# Designing a nanobody against the toxin RelE

The target was the addiction module toxin RelE from the Microgenomates group, or possibly one domain of it.

Target sequence: MFRISISPEAKSQLKSIKKRHQNAIKIVIDDLKENPYLGKPLGRELTGKYSYRVGIYRIIYKINKKDKTVQILTAGHRSSVYN

The starting binder was a nanobody of 126 residues: QVQLQESGGGLVQAGGSLRLSCAASERTSSRYNMGWFRQGPGKEREFAAAIRGSRGSTYYADSVKGRFTISRDNDKNTVYLQMNSLKPDDTAVYYCAAGRGYFGPYSDLGSEPDYWGQGTQVTVSS

A model of the two together, with the target as the first chain:
Amino acid sequence: MFRISISPEAKSQLKSIKKRHQNAIKIVIDDLKENPYLGKPLGRELTGKYSYRVGIYRIIYKINKKDKTVQILTAGHRSSVYN
Amino acid sequence: QVQLQESGGGLVQAGGSLRLSCAASERTSSRYNMGWFRQGPGKEREFAAAIRGSRGSTYYADSVKGRFTISRDNDKNTVYLQMNSLKPDDTAVYYCAAGRGYFGPYSDLGSEPDYWGQGTQVTVSS
Repeated sequence: MFRISISPEAKSQLKSIKKRHQNAIKIVIDDLKENPYLGKPLGRELTGKYSYRVGIYRIIYKINKKDKTVQILTAGHRSSVYN
Repeated sequence: QVQLQESGGGLVQAGGSLRLSCAASERTSSRYNMGWFRQGPGKEREFAAAIRGSRGSTYYADSVKGRFTISRDNDKNTVYLQMNSLKPDDTAVYYCAAGRGYFGPYSDLGSEPDYWGQGTQVTVSS
């Protein structure tokens, strides 16, 4: 299984989200431990990153295969995570 | 494409129990999250229970927590919902569901399953 690392930015964004929605996001982050390739690979300036959808929210992350770590970079409303 | 077939619905007295089954046309444990939704008379369809990932983590709506148990038999491609201590408010059509994304107790997220069964009626008399 992969380990999860959450960036300071992602932690801050999660804190600003409704608690009940934070719970849903945490559940799908656990899915990434089992299979980090569940998300959609991103292109252009975000090449090498992945996006996993949670309703109106998106989780943007990288996969470190060598360390077996999923690095959560941002987590927030779909309108704000690509800025 | 996944086909889902529910069974086990019926009429039961308040306080009673029922066990619903949902047979999937293919193996779903590593590819899909599985769950149950329900729709009562005049209400929107709502989440009831889910079992996620190959490890089978379970999640429940607050309204059924402690009374309902979701389980899975991977050899039979079947998901079960054991419903205990049934109340008249549990009267609904129960739908089996499958999907790769999130679906769970927080309907205001706007997430939906990818596949639905036809539904099975559960009626709880007082």

Residues are numbered sequentially along each chain, not by an antibody scheme. All structures and binding effects described here came from computation, not experiment.

The site on the target combined a helical stretch from Arg20 to Glu34, a strand carrying Tyr52, Arg53 and Val54, and nearby loops. Initially, the binder's CDR2 loop met target Ile27, Asp31 and Glu34. Its CDR3 loop covered the nonpolar Ala24, Val28 and Val54 and reached the basic Lys18 and Arg20.

## 1. Gly101→Tyr

The interaction made by the Gly101→Tyr mutant was predicted to gain greatly in strength over the starting design. Glycine at this CDR3 position had only grazed target Tyr52, whereas tyrosine packed against both Tyr52 and Arg53. An aromatic ring offers a broad face to such side chains, which probably helped.

Nearby, binder Tyr102 gained a backbone hydrogen bond to target Tyr52, and binder Leu109 reached target Val54, while binder Tyr106 and Asp108 lost some packing. The edit was carried forward.

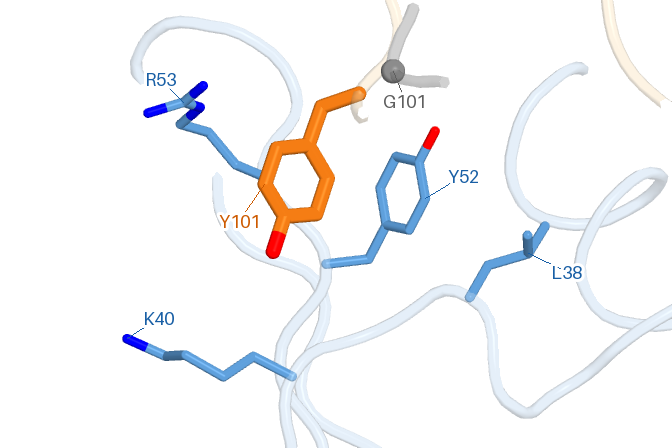
Gly101→Tyr beside target Tyr52 and Arg53, with the old side chain in gray, the new one in orange and target residues in blue. These views use one predicted model apiece and draw its polar contacts as dashes; some don't hold up in repeat predictions, and the text doesn't count them.

## 2. Tyr101→Met

Against the best design so far, the Tyr101→Met mutant lost on predicted affinity. Methionine still lay against target Tyr52 and Arg53, so the contacts alone did not explain the drop. A flexible chain may have covered them less well than a flat, rigid ring. Tyrosine stayed.

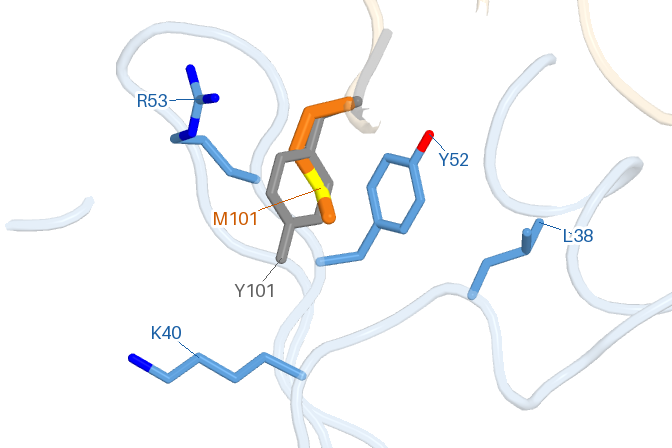
Tyr101→Met beside target Tyr52 and Arg53.

## 3. Tyr106→Gln

Consider Tyr106→Gln, which improved binding in the model. This CDR3 tyrosine had rested on target Arg20. Glutamine kept that contact, added packing on His21 and hydrogen-bonded to the Arg20 backbone. Binder Pro105 also gained a backbone hydrogen bond to Arg20, although binder Arg100 lost a bond to the backbone of target Leu38. A slimmer polar side chain may have let the loop settle better against the helix. The edit was kept.

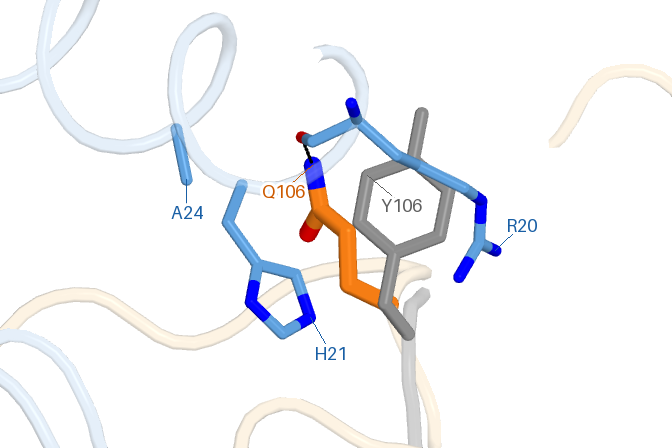
Tyr106→Gln beside target Arg20, His21 and Ala24.

## 4. Arg52→Phe

Of the best design so far and the Arg52→Phe mutant, neither was clearly the better predicted binder. In CDR2, arginine had packed on target Ile27 and formed a salt bridge with Asp31. Phenylalanine preserved only the packing. Either the salt bridge contributed little or the ring's fit against nonpolar Ile27 made up for it. Arginine was retained.

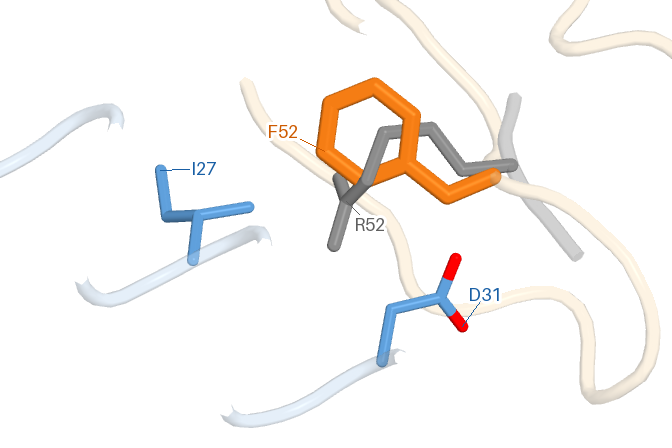
Arg52→Phe beside target Ile27 and Asp31.

## 5. Asn33→Phe

Asn33→Phe yielded a binder expected to grip the target less firmly than the best design so far. This CDR1 asparagine had only brushed target Tyr52. Phenylalanine packed on target Asp31, while binder Arg52 lost its contact with Ile27. A nonpolar ring is a poor partner for a carboxylate, and its bulk may also have displaced the arginine. The edit was dropped.

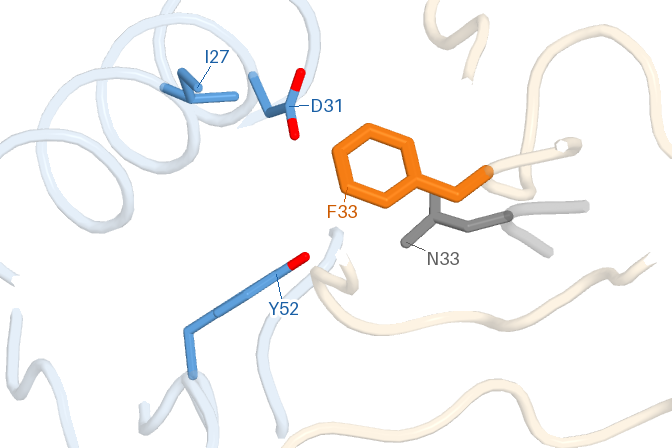
Asn33→Phe near target Ile27, Asp31 and Tyr52.

## 6. Pro105→Ser

Compared with the best design so far, Pro105→Ser was predicted to be much weaker. The backbone of this CDR3 proline had hydrogen-bonded to target Arg20. Serine made no lasting contact, and binder Leu109 also came away from target Val54. Serine has the same backbone carbonyl available, so the likely loss was the proline ring's restraint on loop shape. Proline stayed.

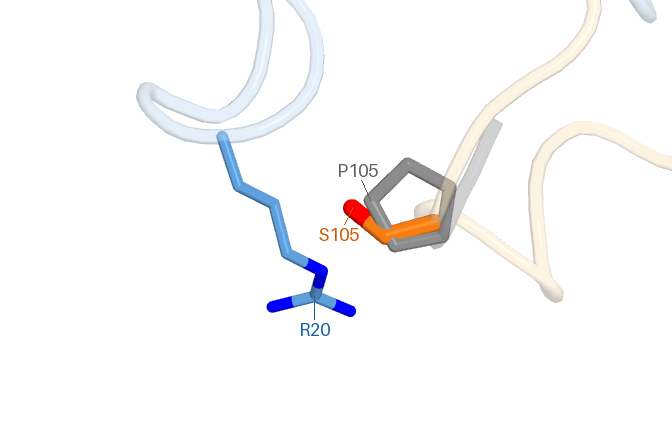
Pro105→Ser beside target Arg20.

## 7. Leu109→Tyr

The interaction made by the Leu109→Tyr mutant lost much of its computed strength against the best design so far. This CDR3 leucine had nestled among target His21, Val54 and Tyr57, with a backbone-to-backbone hydrogen bond to Ile56. The mutant could not be placed reliably on the target, leaving its contacts unknown. Tyrosine may have been too large for a space that suited leucine, and it was not adopted.

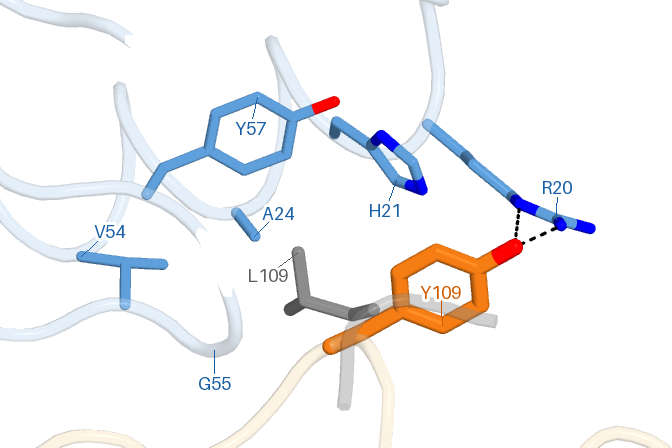
Leu109→Tyr near target His21, Val54 and Tyr57.

## 8. Tyr59→Val

Against the best design so far, the Tyr59→Val mutant won on predicted affinity. The CDR2 tyrosine had leaned on target Ile27, whereas valine had no persistent contact with the target. The contacts therefore did not account for the gain. Valine might have eased crowding or favored the binder's local strand conformation. The edit was carried forward.

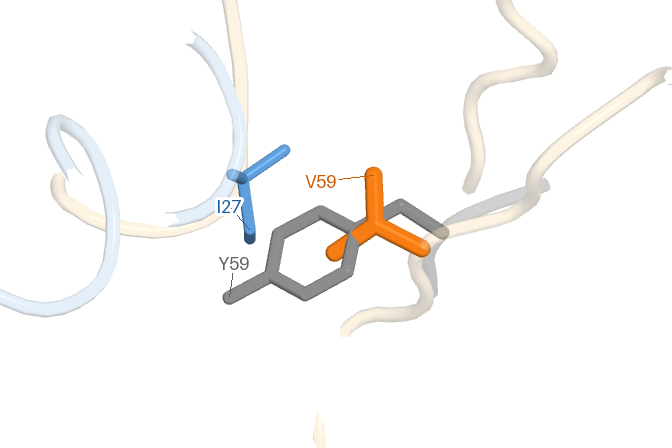
Tyr59→Val near target Ile27.

## 9. Gly53→Arg

Consider Gly53→Arg, which left modelled binding about level with the best design so far. The CDR2 glycine had made only glancing contact with target Glu34. Arginine packed on target Leu38, and binder Arg100 gained contact with target Lys40. The added contacts brought no clear benefit, perhaps because immobilizing a long side chain has its own cost. Glycine was retained.

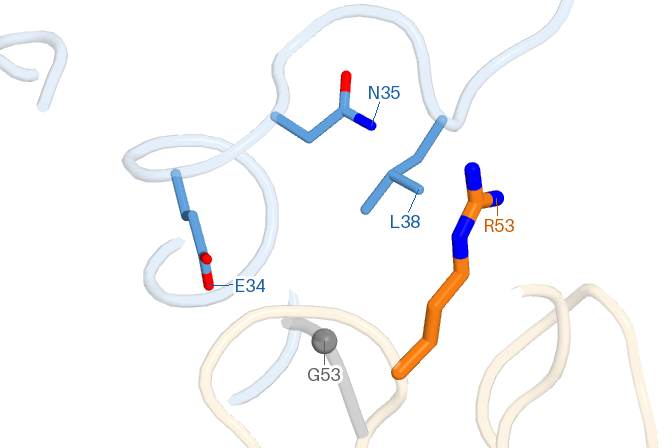
Gly53→Arg near target Glu34, Asn35 and Leu38.

## 10. Ser54→Phe

Between the best design so far and the Ser54→Phe mutant, the prediction favored neither. This CDR2 serine had hydrogen-bonded to target Glu34 through both its backbone and its hydroxyl. Phenylalanine kept only the backbone bond, and binder Arg52 lost its packing on target Asp31. The hydroxyl thus appeared dispensable, though serine stayed in the design.

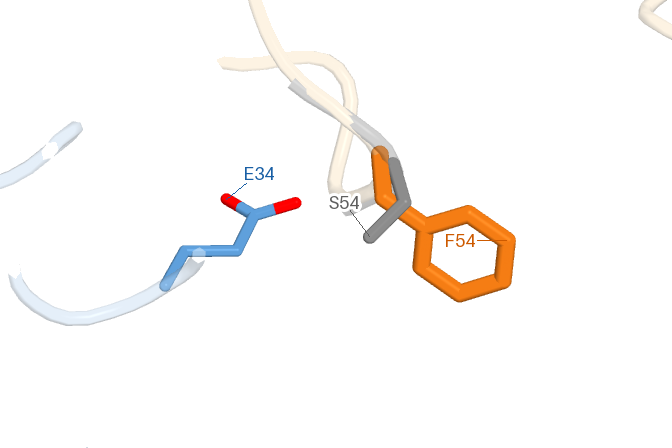
Ser54→Phe beside target Glu34.

## 11. Asp108→Thr

Asp108→Thr yielded a binder predicted to hold the target far less firmly than the best design so far. This CDR3 aspartate had formed salt bridges with target Lys18 and Arg20 and a hydrogen bond with His21. No trustworthy bound arrangement emerged for the mutant. Neutral threonine cannot form salt bridges, which plausibly left this basic patch without a suitable partner. The edit was discarded.

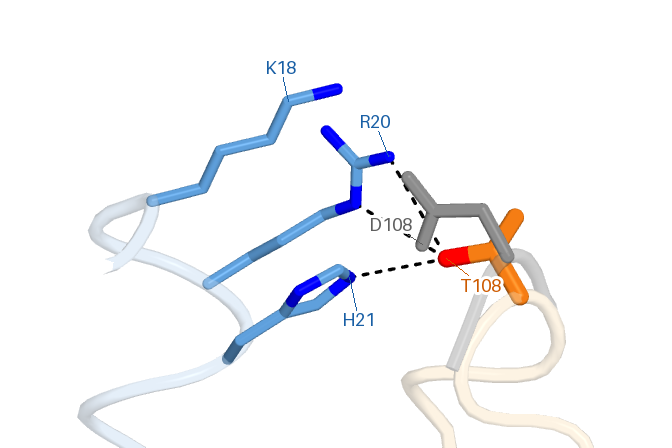
Asp108→Thr near target Lys18, Arg20 and His21.

## 12. Asp108→Glu

Asp108→Glu was computed to be much weaker than the best design so far. Glutamate kept the salt bridge to target Arg20 and the hydrogen bond to His21, on which it also packed, but lost Lys18. Binder Leu109 and Arg52 also lost packing on target Val54 and Asp31, respectively. Charge alone was apparently insufficient: taken with threonine, this suggested a need for a carboxylate at aspartate's shorter reach. Aspartate stayed.

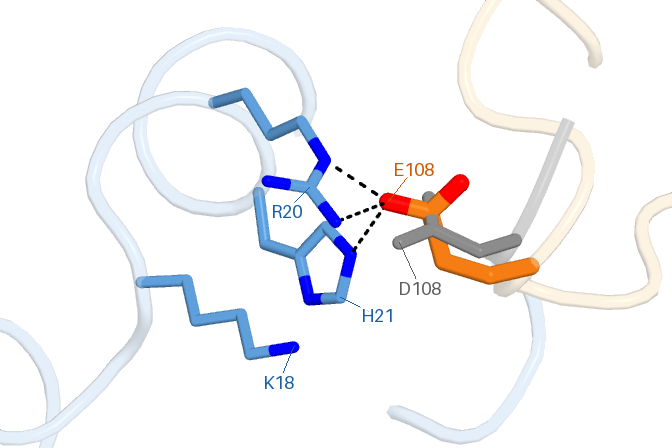
Asp108→Glu beside target Lys18, Arg20 and His21.

## 13. Gln106→Glu

The interaction made by the Gln106→Glu mutant roughly kept the predicted strength of the best design so far. Glutamate still packed on target Arg20 but lacked glutamine's hydrogen bond to its backbone. That bond was therefore unlikely to be the whole reason glutamine had outdone tyrosine. A slender polar side chain, charged or not, seemed to suit this position. Glutamine was retained.

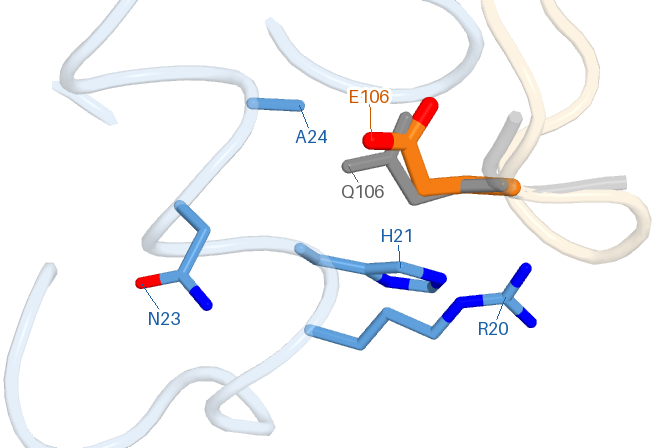
Gln106→Glu near target Arg20 and His21.

## 14. Arg100→Asn

Against the best design so far, the Arg100→Asn mutant lost heavily on predicted affinity. This CDR3 arginine had donated a hydrogen bond to the backbone of target Gly39. How the mutant would sit on the target was uncertain. Asparagine may have been too short to reach that loop, or arginine may have helped support CDR3 itself. Arginine stayed.

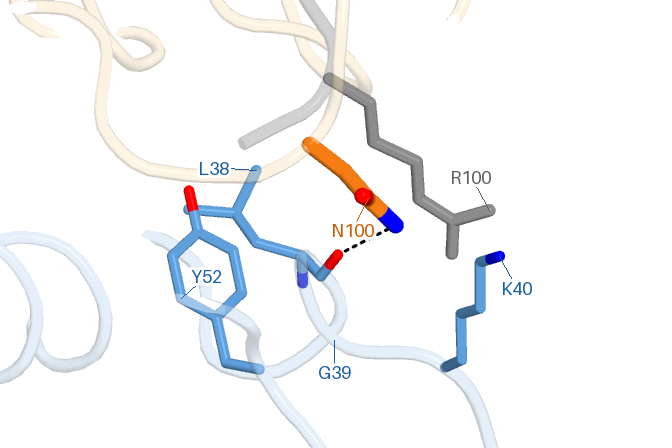
Arg100→Asn near target Leu38, Gly39 and Lys40.

## 15. Tyr101→Gln

Consider Tyr101→Gln, which sharply worsened modelled binding relative to the best design so far. Glutamine still touched target Arg53 and hydrogen-bonded to the Gly55 backbone, but gave up tyrosine's packing on target Tyr52. Binder Tyr102 lost its backbone hydrogen bond to that same residue, while binder Arg100 gained one there and lost its bond to target Gly39.

Glycine, methionine and glutamine had all fared worse than tyrosine, pointing to a preference for an aromatic ring. The edit was dropped.

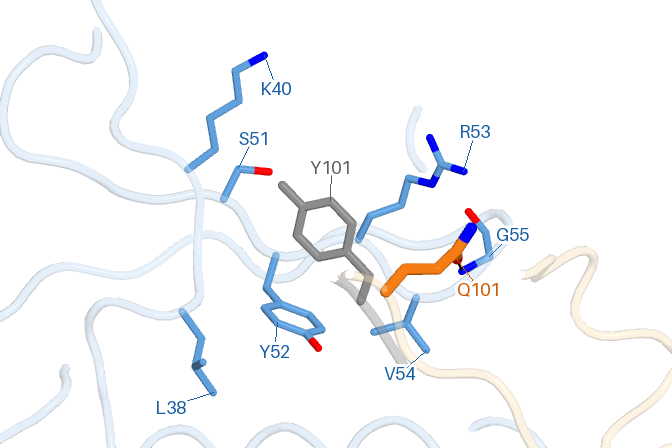
Tyr101→Gln near target Tyr52, Arg53 and Gly55.

## 16. Arg52→Tyr

Of the best design so far and the Arg52→Tyr mutant, neither was expected to bind clearly better. Tyrosine maintained the packing on target Ile27 but lost both the packing and the salt bridge with Asp31. Binder Arg100 also lost its bond to target Gly39. As with phenylalanine, a large side chain against Ile27 seemed sufficient. The edit was not carried forward.

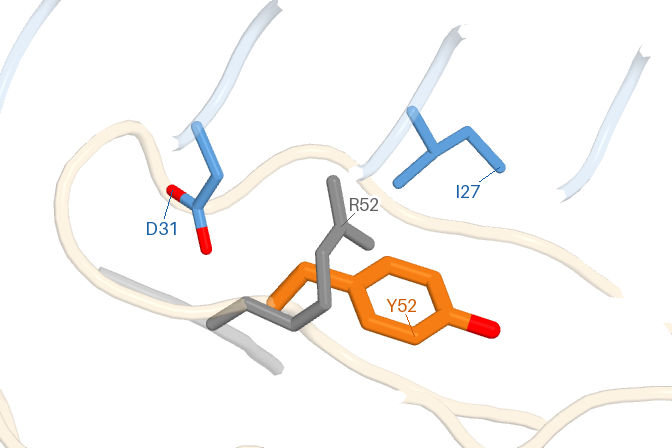
Arg52→Tyr beside target Ile27 and Asp31.

## What this target wants from a binder

The best design overall combined Tyr59→Val, Gly101→Tyr and Tyr106→Gln. It was predicted to bind far better than the starting nanobody, with a confidently modelled interface.

Final sequence: QVQLQESGGGLVQAGGSLRLSCAASERTSSRYNMGWFRQGPGKEREFAAAIRGSRGSTVYADSVKGRFTISRDNDKNTVYLQMNSLKPDDTAVYYCAAGRYYFGPQSDLGSEPDYWGQGTQVTVSS

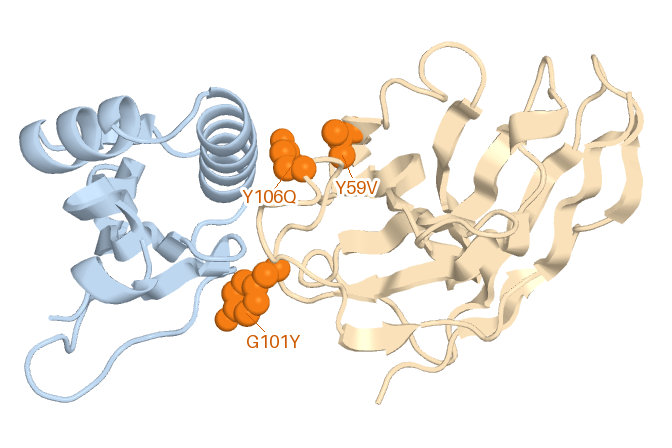
The whole final complex, with the target in pale blue, the binder in pale orange and side chains that differ from the start as orange spheres.

The predictions placed the strictest demands on the binder's CDR3. They favored aromatic Tyr101 against target Tyr52 and Arg53, short acidic Asp108 at target Lys18, Arg20 and His21, and aliphatic Leu109 among target His21, Val54 and Tyr57. They also favored long, basic Arg100, rigid Pro105, and glutamine or glutamate at binder position 106. Binder Tyr102 covered target Ala24, Ile27, Val28 and Val54, and binder Arg55 met target Met1 and Glu34, but neither was varied.

CDR2 was more tolerant in the models. Binder position 52 accepted arginine or an aromatic ring against target Ile27, positions 53 and 54 each accepted a larger residue without benefit, and position 59 did better with valine than tyrosine.

The predictions argued against adding a bulky ring at binder position 33 or 109, removing the ring at 101 or 105, shortening Arg100, and either neutralizing or lengthening Asp108.